The target was a NUDIX domain-containing protein from Bacillales.

Target sequence: MNFPVSIKGIIIREDNVLLLKNERNEWELPGGRLEKGEAPQKCLIREIKEELNIDCTVKQLVDTWVYEVLPGKQVFIVIYYCECDDFSQLKISEEHVEYGWVSLSKLKQSQIPEGYLNSIFKVI

Starting binder sequence: SALDPFRRARFSPEQREIVIAVIEELIAARERFLRSPGASESARANRERQLERKAEILEILRAQN

In silico complex, binder last:
């Protein structure tokens, strides 16, 4: 029985955080499943490039939490703070419905899992 | 219990090493967190409880060898 690990990145521009909308109509941090033989920081850089077509630097580790996506279905989430210098090429992949720069003032009213919300507020 | 997933299911050996290292790093960063200016007593207490839970997870994962 495998316990999946996903690596997620917090990217902030001014008072906004970069989020992706998933198929459950929830906001989530960009990132994805850790692959065999892959270091967490490399995983995060790869996933953000695939999902959003931007190049980021992984900075500090922020938190971990266990996300129960469905009853009995858990994912171990690892969250890093990330910095990106250039958003001019930002383009969402076809895997996601939508991306957004969501203001910090609107996050608590947004459909976003608490673990992501709590981690974002630890950075600011 | 928040610890039950760690008792019931297992990471692959490689993933377990990564998870252990990540949790160790968060615990080691405790000093930076506690030196944050302006943190309320309740915020510090909450973060201490979070770190204690992470230490419990670490103990469970280490025992699985």

Every structure and binding outcome here was predicted by computation, and none was measured.

## Trial 1: F6Y

We began with F6Y, in the binder's first helix, which was predicted to weaken binding. Phe6 had rested against the target's Phe3, Val66 and Phe76, and tyrosine kept only the last two. New contacts elsewhere, including a salt bridge from binder Arg30 to target Asp63, did not compensate. Perhaps this greasy patch was a poor home for a hydroxyl.

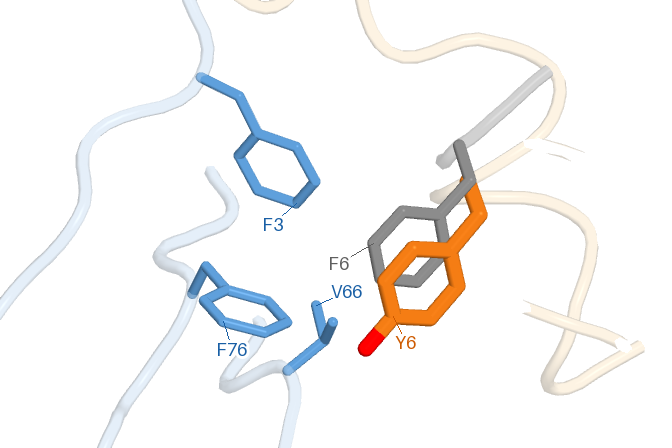
F6Y beside target Phe3, Val66 and Phe76, with the old side chain in gray, the new one in orange and target residues in blue. Throughout, dashed lines are the polar contacts of just the one model drawn; a bond that most other predictions lack is treated as absent in the text.

## Trial 2: K54R

In the third helix, K54R was predicted to weaken binding greatly. Like the lysine, arginine formed a salt bridge with target Asp63, but it also brought its positive charge near target Lys122, and binder Gln50 lost its hydrogen bond to that residue. Repulsion was a plausible cause, though binder Pro5 and Phe6 also came away from target Phe3.

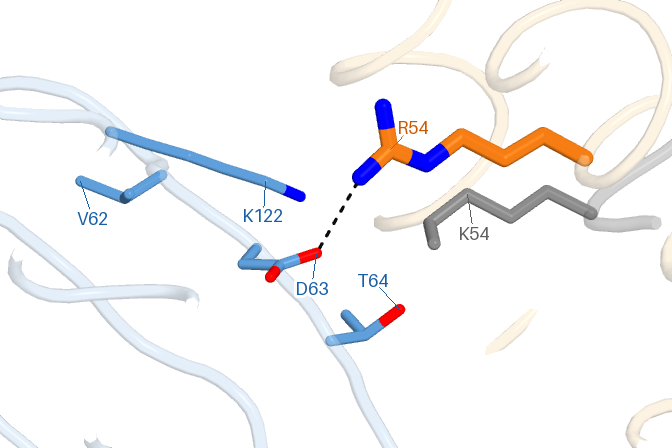
K54R with target Val62, Asp63, Thr64 and Lys122.

## Trial 3: V19Y

V19Y, in the second helix, was predicted to weaken binding sharply. Valine had leaned on target Phe76. Tyrosine kept that contact, reached target Val5 and hydrogen-bonded to the backbone of target Phe3. But its neighbours paid: binder Phe11 lost target Val5, and binder Ile23 lost target Phe76. The big ring probably crowded them out. The starting design remained the running best.

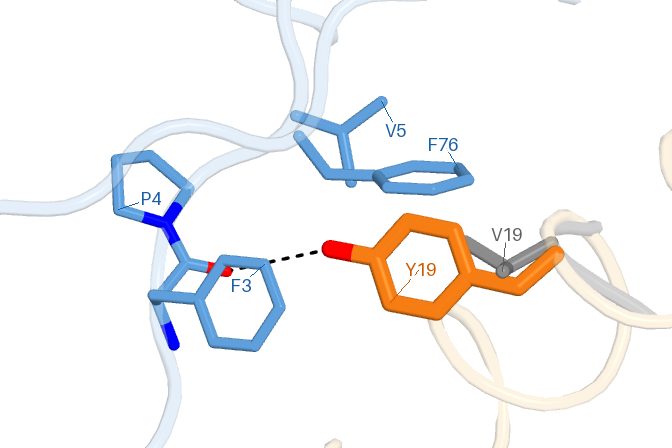
V19Y among target Phe3, Pro4, Val5 and Phe76.

## Trial 4: Q15H

One turn earlier in that helix, Q15H was predicted to strengthen binding greatly. Glutamine had touched only target Val5, whereas histidine lay against both Val5 and Leu34, suggesting that a flat ring covered this nonpolar surface better. Elsewhere, binder Pro5 gained target Val66, binder Arg10 made a backbone hydrogen bond with target Met1, and binder Arg30 paired with target Asp63. We carried Q15H forward in the new running best.

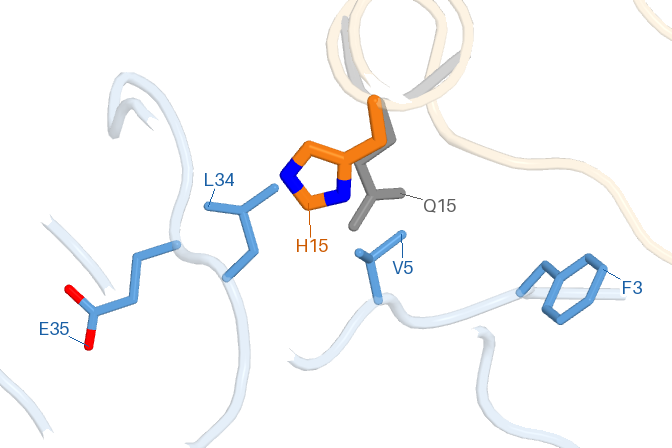
Q15H alongside target Phe3, Val5, Leu34 and Glu35.

## Trial 5: F6Y

Tried with His15 in place, F6Y was predicted to weaken binding. Tyrosine again held target Val66 and Phe76 while letting go of Phe3. Nearby, binder Pro5 lost target Phe3 and Val66, and binder Ala9 lost target Met1, so the hydroxyl seemed to disturb this whole end of the binder.

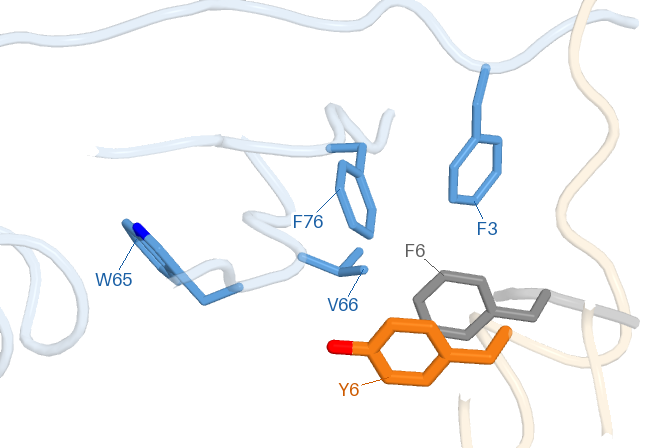
F6Y with target Phe3, Trp65, Val66 and Phe76.

## Trial 6: L26P

Next came L26P in the second helix, a change predicted to weaken binding severely. Leucine had covered target Leu61, Asp63 and Thr64. The variant could not be placed reliably on the target, so we had no new contacts to read. Proline lacks the backbone amide hydrogen that a helix relies on, and it probably distorted this one.

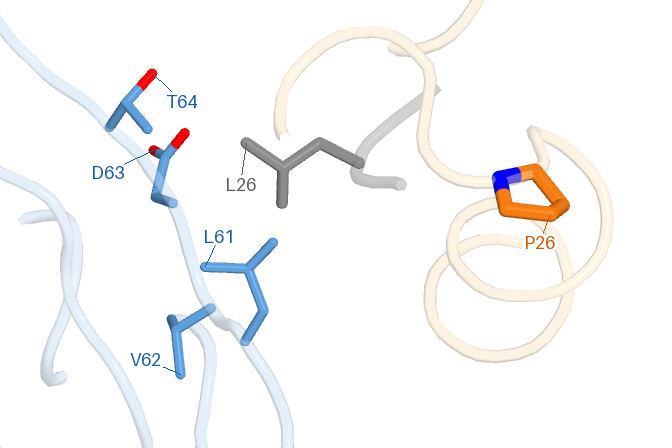
L26P, with the variant laid onto the earlier design's pose, near target Leu61, Val62, Asp63 and Thr64.

## Trial 7: E14D

Near the start of the second helix, E14D was predicted to leave binding about the same. The shorter acid still hydrogen-bonded to the backbone of target Gly37, so either length apparently served. Binder His15 added a hydrogen bond to the backbone of target Glu35, without evident benefit. We kept Glu14.

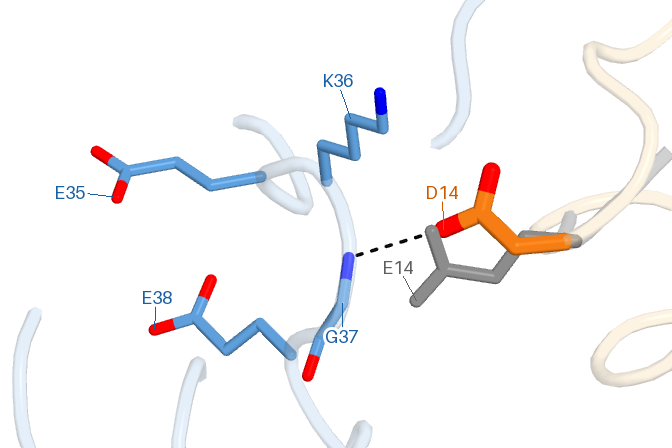
E14D beside target Glu35, Lys36, Gly37 and Glu38.

## Trial 8: A39G

A39G, in the loop between the second and third helices, was predicted to strengthen binding. Neither residue made a lasting contact with the target. However, binder Arg32 gained a hydrogen bond to the backbone of target Leu61, and binder Phe33 settled against target Asp63 and Lys122. Binder Arg30 gave up both its salt bridge to target Asp63 and its proximity to the like-charged target Lys122. Glycine's flexibility may have let the end of the second helix reseat. A39G joined Q15H in the running best.

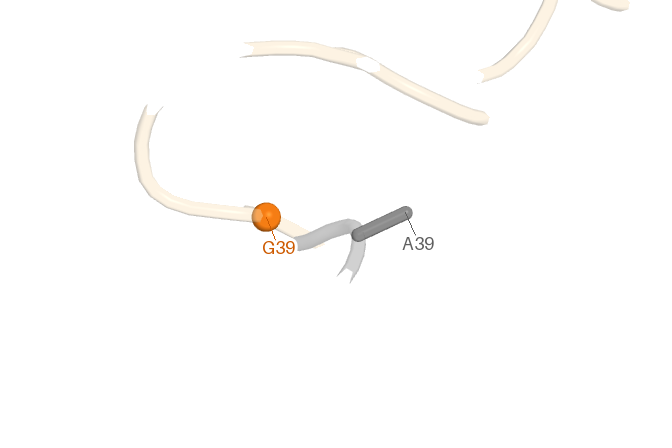
A39G, with the old binder laid onto the new pose and no target residue near enough to draw.

## Trial 9: I18L

Back in the second helix, I18L was predicted to weaken binding by a wide margin. Isoleucine had spanned target Leu34 and Pro40, but leucine reached only Pro40. Binder Pro5, Ala9 and Arg32 lost contacts too. The two side chains have the same size and similar greasiness, so the position of the branch was probably what mattered.

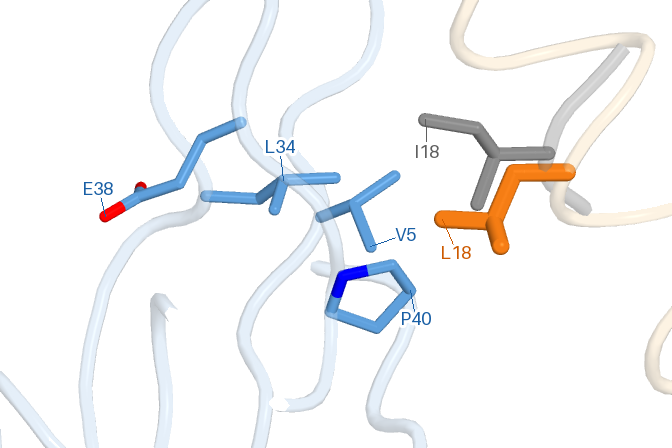
I18L among target Val5, Leu34, Glu38 and Pro40.

## Trial 10: F6Y

On the running best with His15 and Gly39, F6Y was predicted to weaken binding. This time tyrosine kept all of phenylalanine's partners, target Phe3, Val66 and Phe76. Yet binder Pro5 again lost target Phe3 and Val66, and binder Ala9 lost target Met1. The longer side chain apparently fitted only at its neighbours' expense.

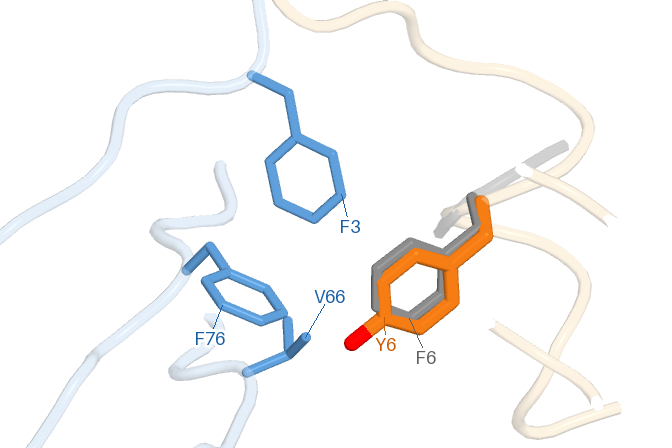
F6Y next to target Phe3, Val66 and Phe76.

## Trial 11: A9Q

A9Q, in the loop after the first helix, made little difference to predicted binding. Alanine had touched target Met1 and Phe3. Glutamine kept Phe3 and hydrogen-bonded to target Gln74, but it lost Met1, as did the backbone of binder Arg10. The gain and losses may have cancelled, and Ala9 stayed.

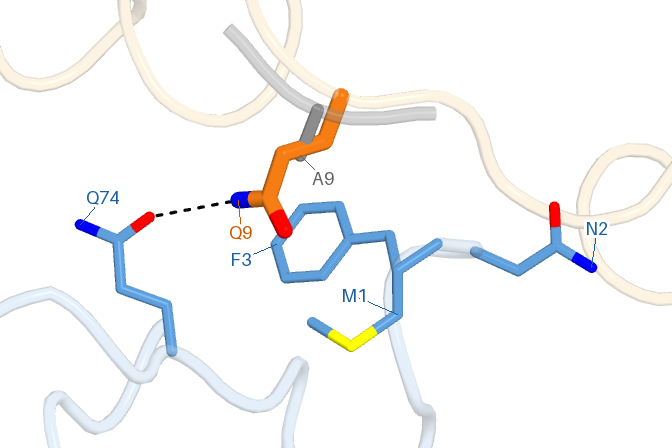
A9Q with target Met1, Asn2, Phe3 and Gln74.

## Trial 12: V22I

With V22I, midway along the second helix, predicted binding was essentially unchanged. Isoleucine sat against target Leu61 and Val78, just as valine had. There seemed to be room for another carbon on this hydrophobic surface, but it found no new partner, and we kept valine.

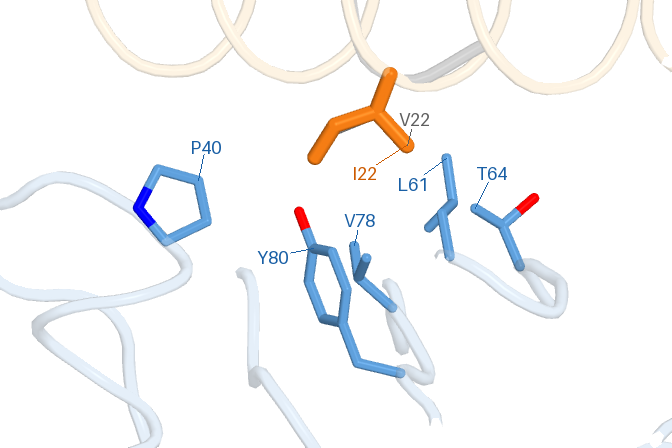
V22I among target Pro40, Leu61, Thr64, Val78 and Tyr80.

## Trial 13: S1Q

At the binder's amino terminus, S1Q was predicted to weaken binding. Serine had no stable contact with the target, and glutamine only grazed target Thr64. Meanwhile, binder Arg32 lost its hydrogen bond to target Leu61, and binder Phe33 left target Asp63 and Lys122. Those were the contacts that had arrived with A39G, though nothing at position 1 explained their loss.

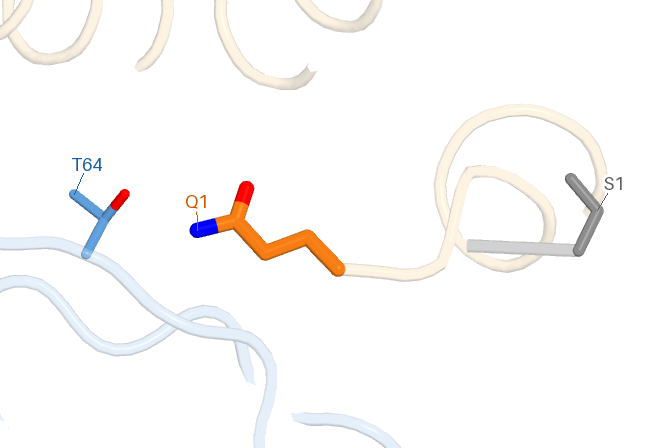
S1Q near target Thr64, with the old binder laid onto the new pose.

## Trial 14: F6L

F6L brought us back to the first helix, and it was predicted to weaken binding. Leucine held target Phe3 but lost Val66 and Phe76, while binder Pro5 and Ala9 also shed contacts. Together with the tyrosine trials, this suggested a patch matched to phenylalanine, which leucine was too small to cover.

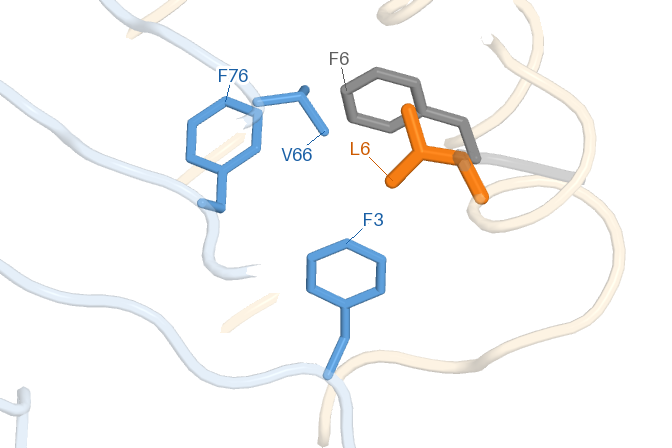
F6L beside target Phe3, Val66 and Phe76.

## Trial 15: F11L

In the loop before the second helix, F11L was predicted to weaken binding substantially. Phenylalanine had bridged target Phe3, Val5 and Phe76, whereas leucine touched Phe3 alone. Binder Lys54 also lost a hydrogen bond to target Thr64. Being hydrophobic seemed insufficient here without the ring's breadth and reach.

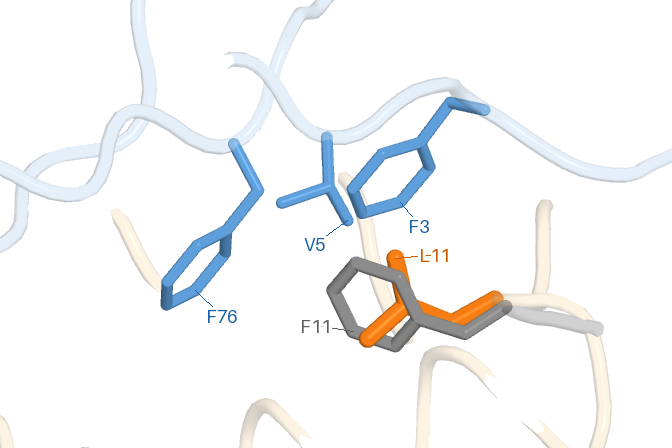
F11L with target Phe3, Val5 and Phe76.

## Trial 16: A9V

Predicted binding held roughly steady with A9V, in the same loop. Valine kept target Phe3 but lost Met1. Binder Arg10 lost its backbone bond to target Met1, and binder Pro5 lost target Val66. As with glutamine, releasing the target's first residue appeared to cost little. The running best stood.

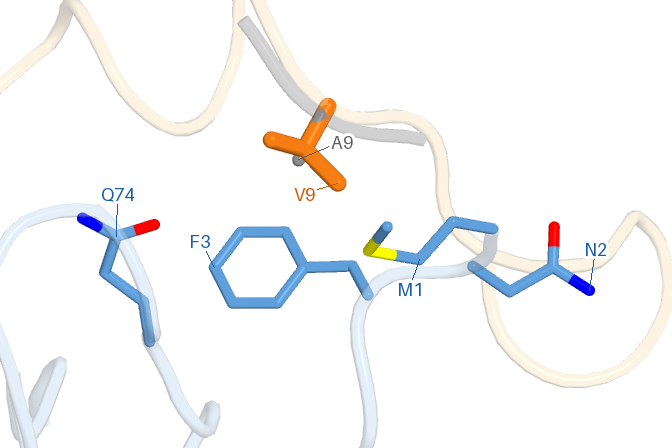
A9V alongside target Met1, Asn2, Phe3 and Gln74.

## Trial 17: L26I

L26I, in the second helix, was predicted neither to strengthen nor to weaken binding appreciably. Isoleucine retained target Leu61 and Asp63 but not Thr64, and binder Arg32 and Lys54 lost hydrogen bonds. That tolerance fitted the idea that proline's trouble had lain in the backbone. Leu26 remained.

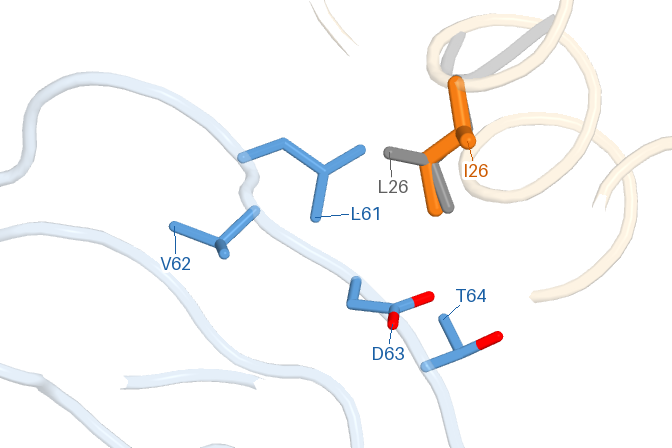
L26I next to target Leu61, Val62, Asp63 and Thr64.

## Trial 18: R32Q

Further along that helix, R32Q left predicted binding much as it was. Arginine had lain against target Gln60 and hydrogen-bonded to the backbone of target Leu61, while glutamine made no persistent contact. Those interactions therefore looked dispensable, but the change was not carried forward.

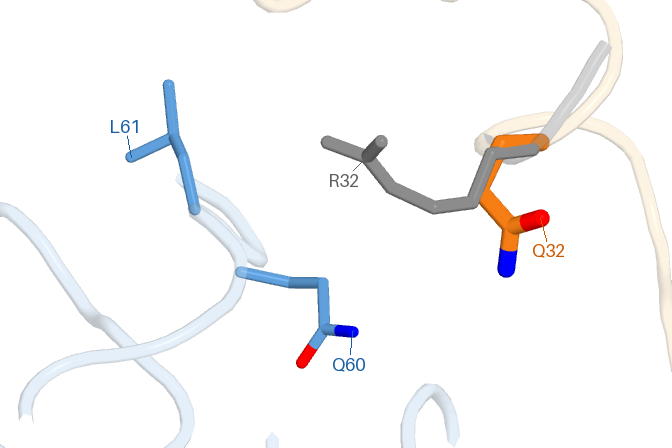
R32Q with target Gln60 and Leu61.

## What the predictions favored

The best design overall carried Q15H/A39G, which together were predicted to strengthen binding greatly over the start.

Final binder sequence: SALDPFRRARFSPEHREIVIAVIEELIAARERFLRSPGGSESARANRERQLERKAEILEILRAQN

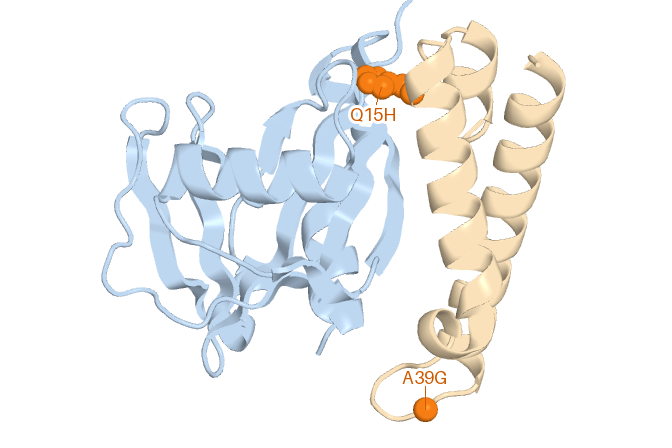
The whole final complex, with the target in pale blue, the binder in pale orange and the side chains that differ from the start as orange spheres.

So what did this target want from a binder? The predictions favored closely fitted hydrophobic cover over the target's Phe3, Val5, Val66 and Phe76, with phenylalanine at binder positions 6 and 11 and a compact valine at 19. Next door, they favored histidine at binder position 15, against target Val5 and Leu34, and isoleucine at 18, against target Leu34 and Pro40. Around target Leu61 there was more latitude, with valine or isoleucine serving at binder position 22, and leucine or isoleucine at 26.

At the charged patch formed by target Asp63 and Lys122, lysine was preferred to arginine at binder position 54. Glycine was favored at binder position 39, apparently for its indirect effect on that same region. Binder positions 9, 14 and 32 tolerated the changes tried.

The things to avoid in the binder, by these predictions, were tyrosine at 6 or 19, leucine at 6, 11 or 18, proline at 26, arginine at 54 and, for less clear reasons, glutamine at 1. Above all, the predictions favored side chains that filled their own part of the surface while leaving their neighbours' hydrophobic packing intact.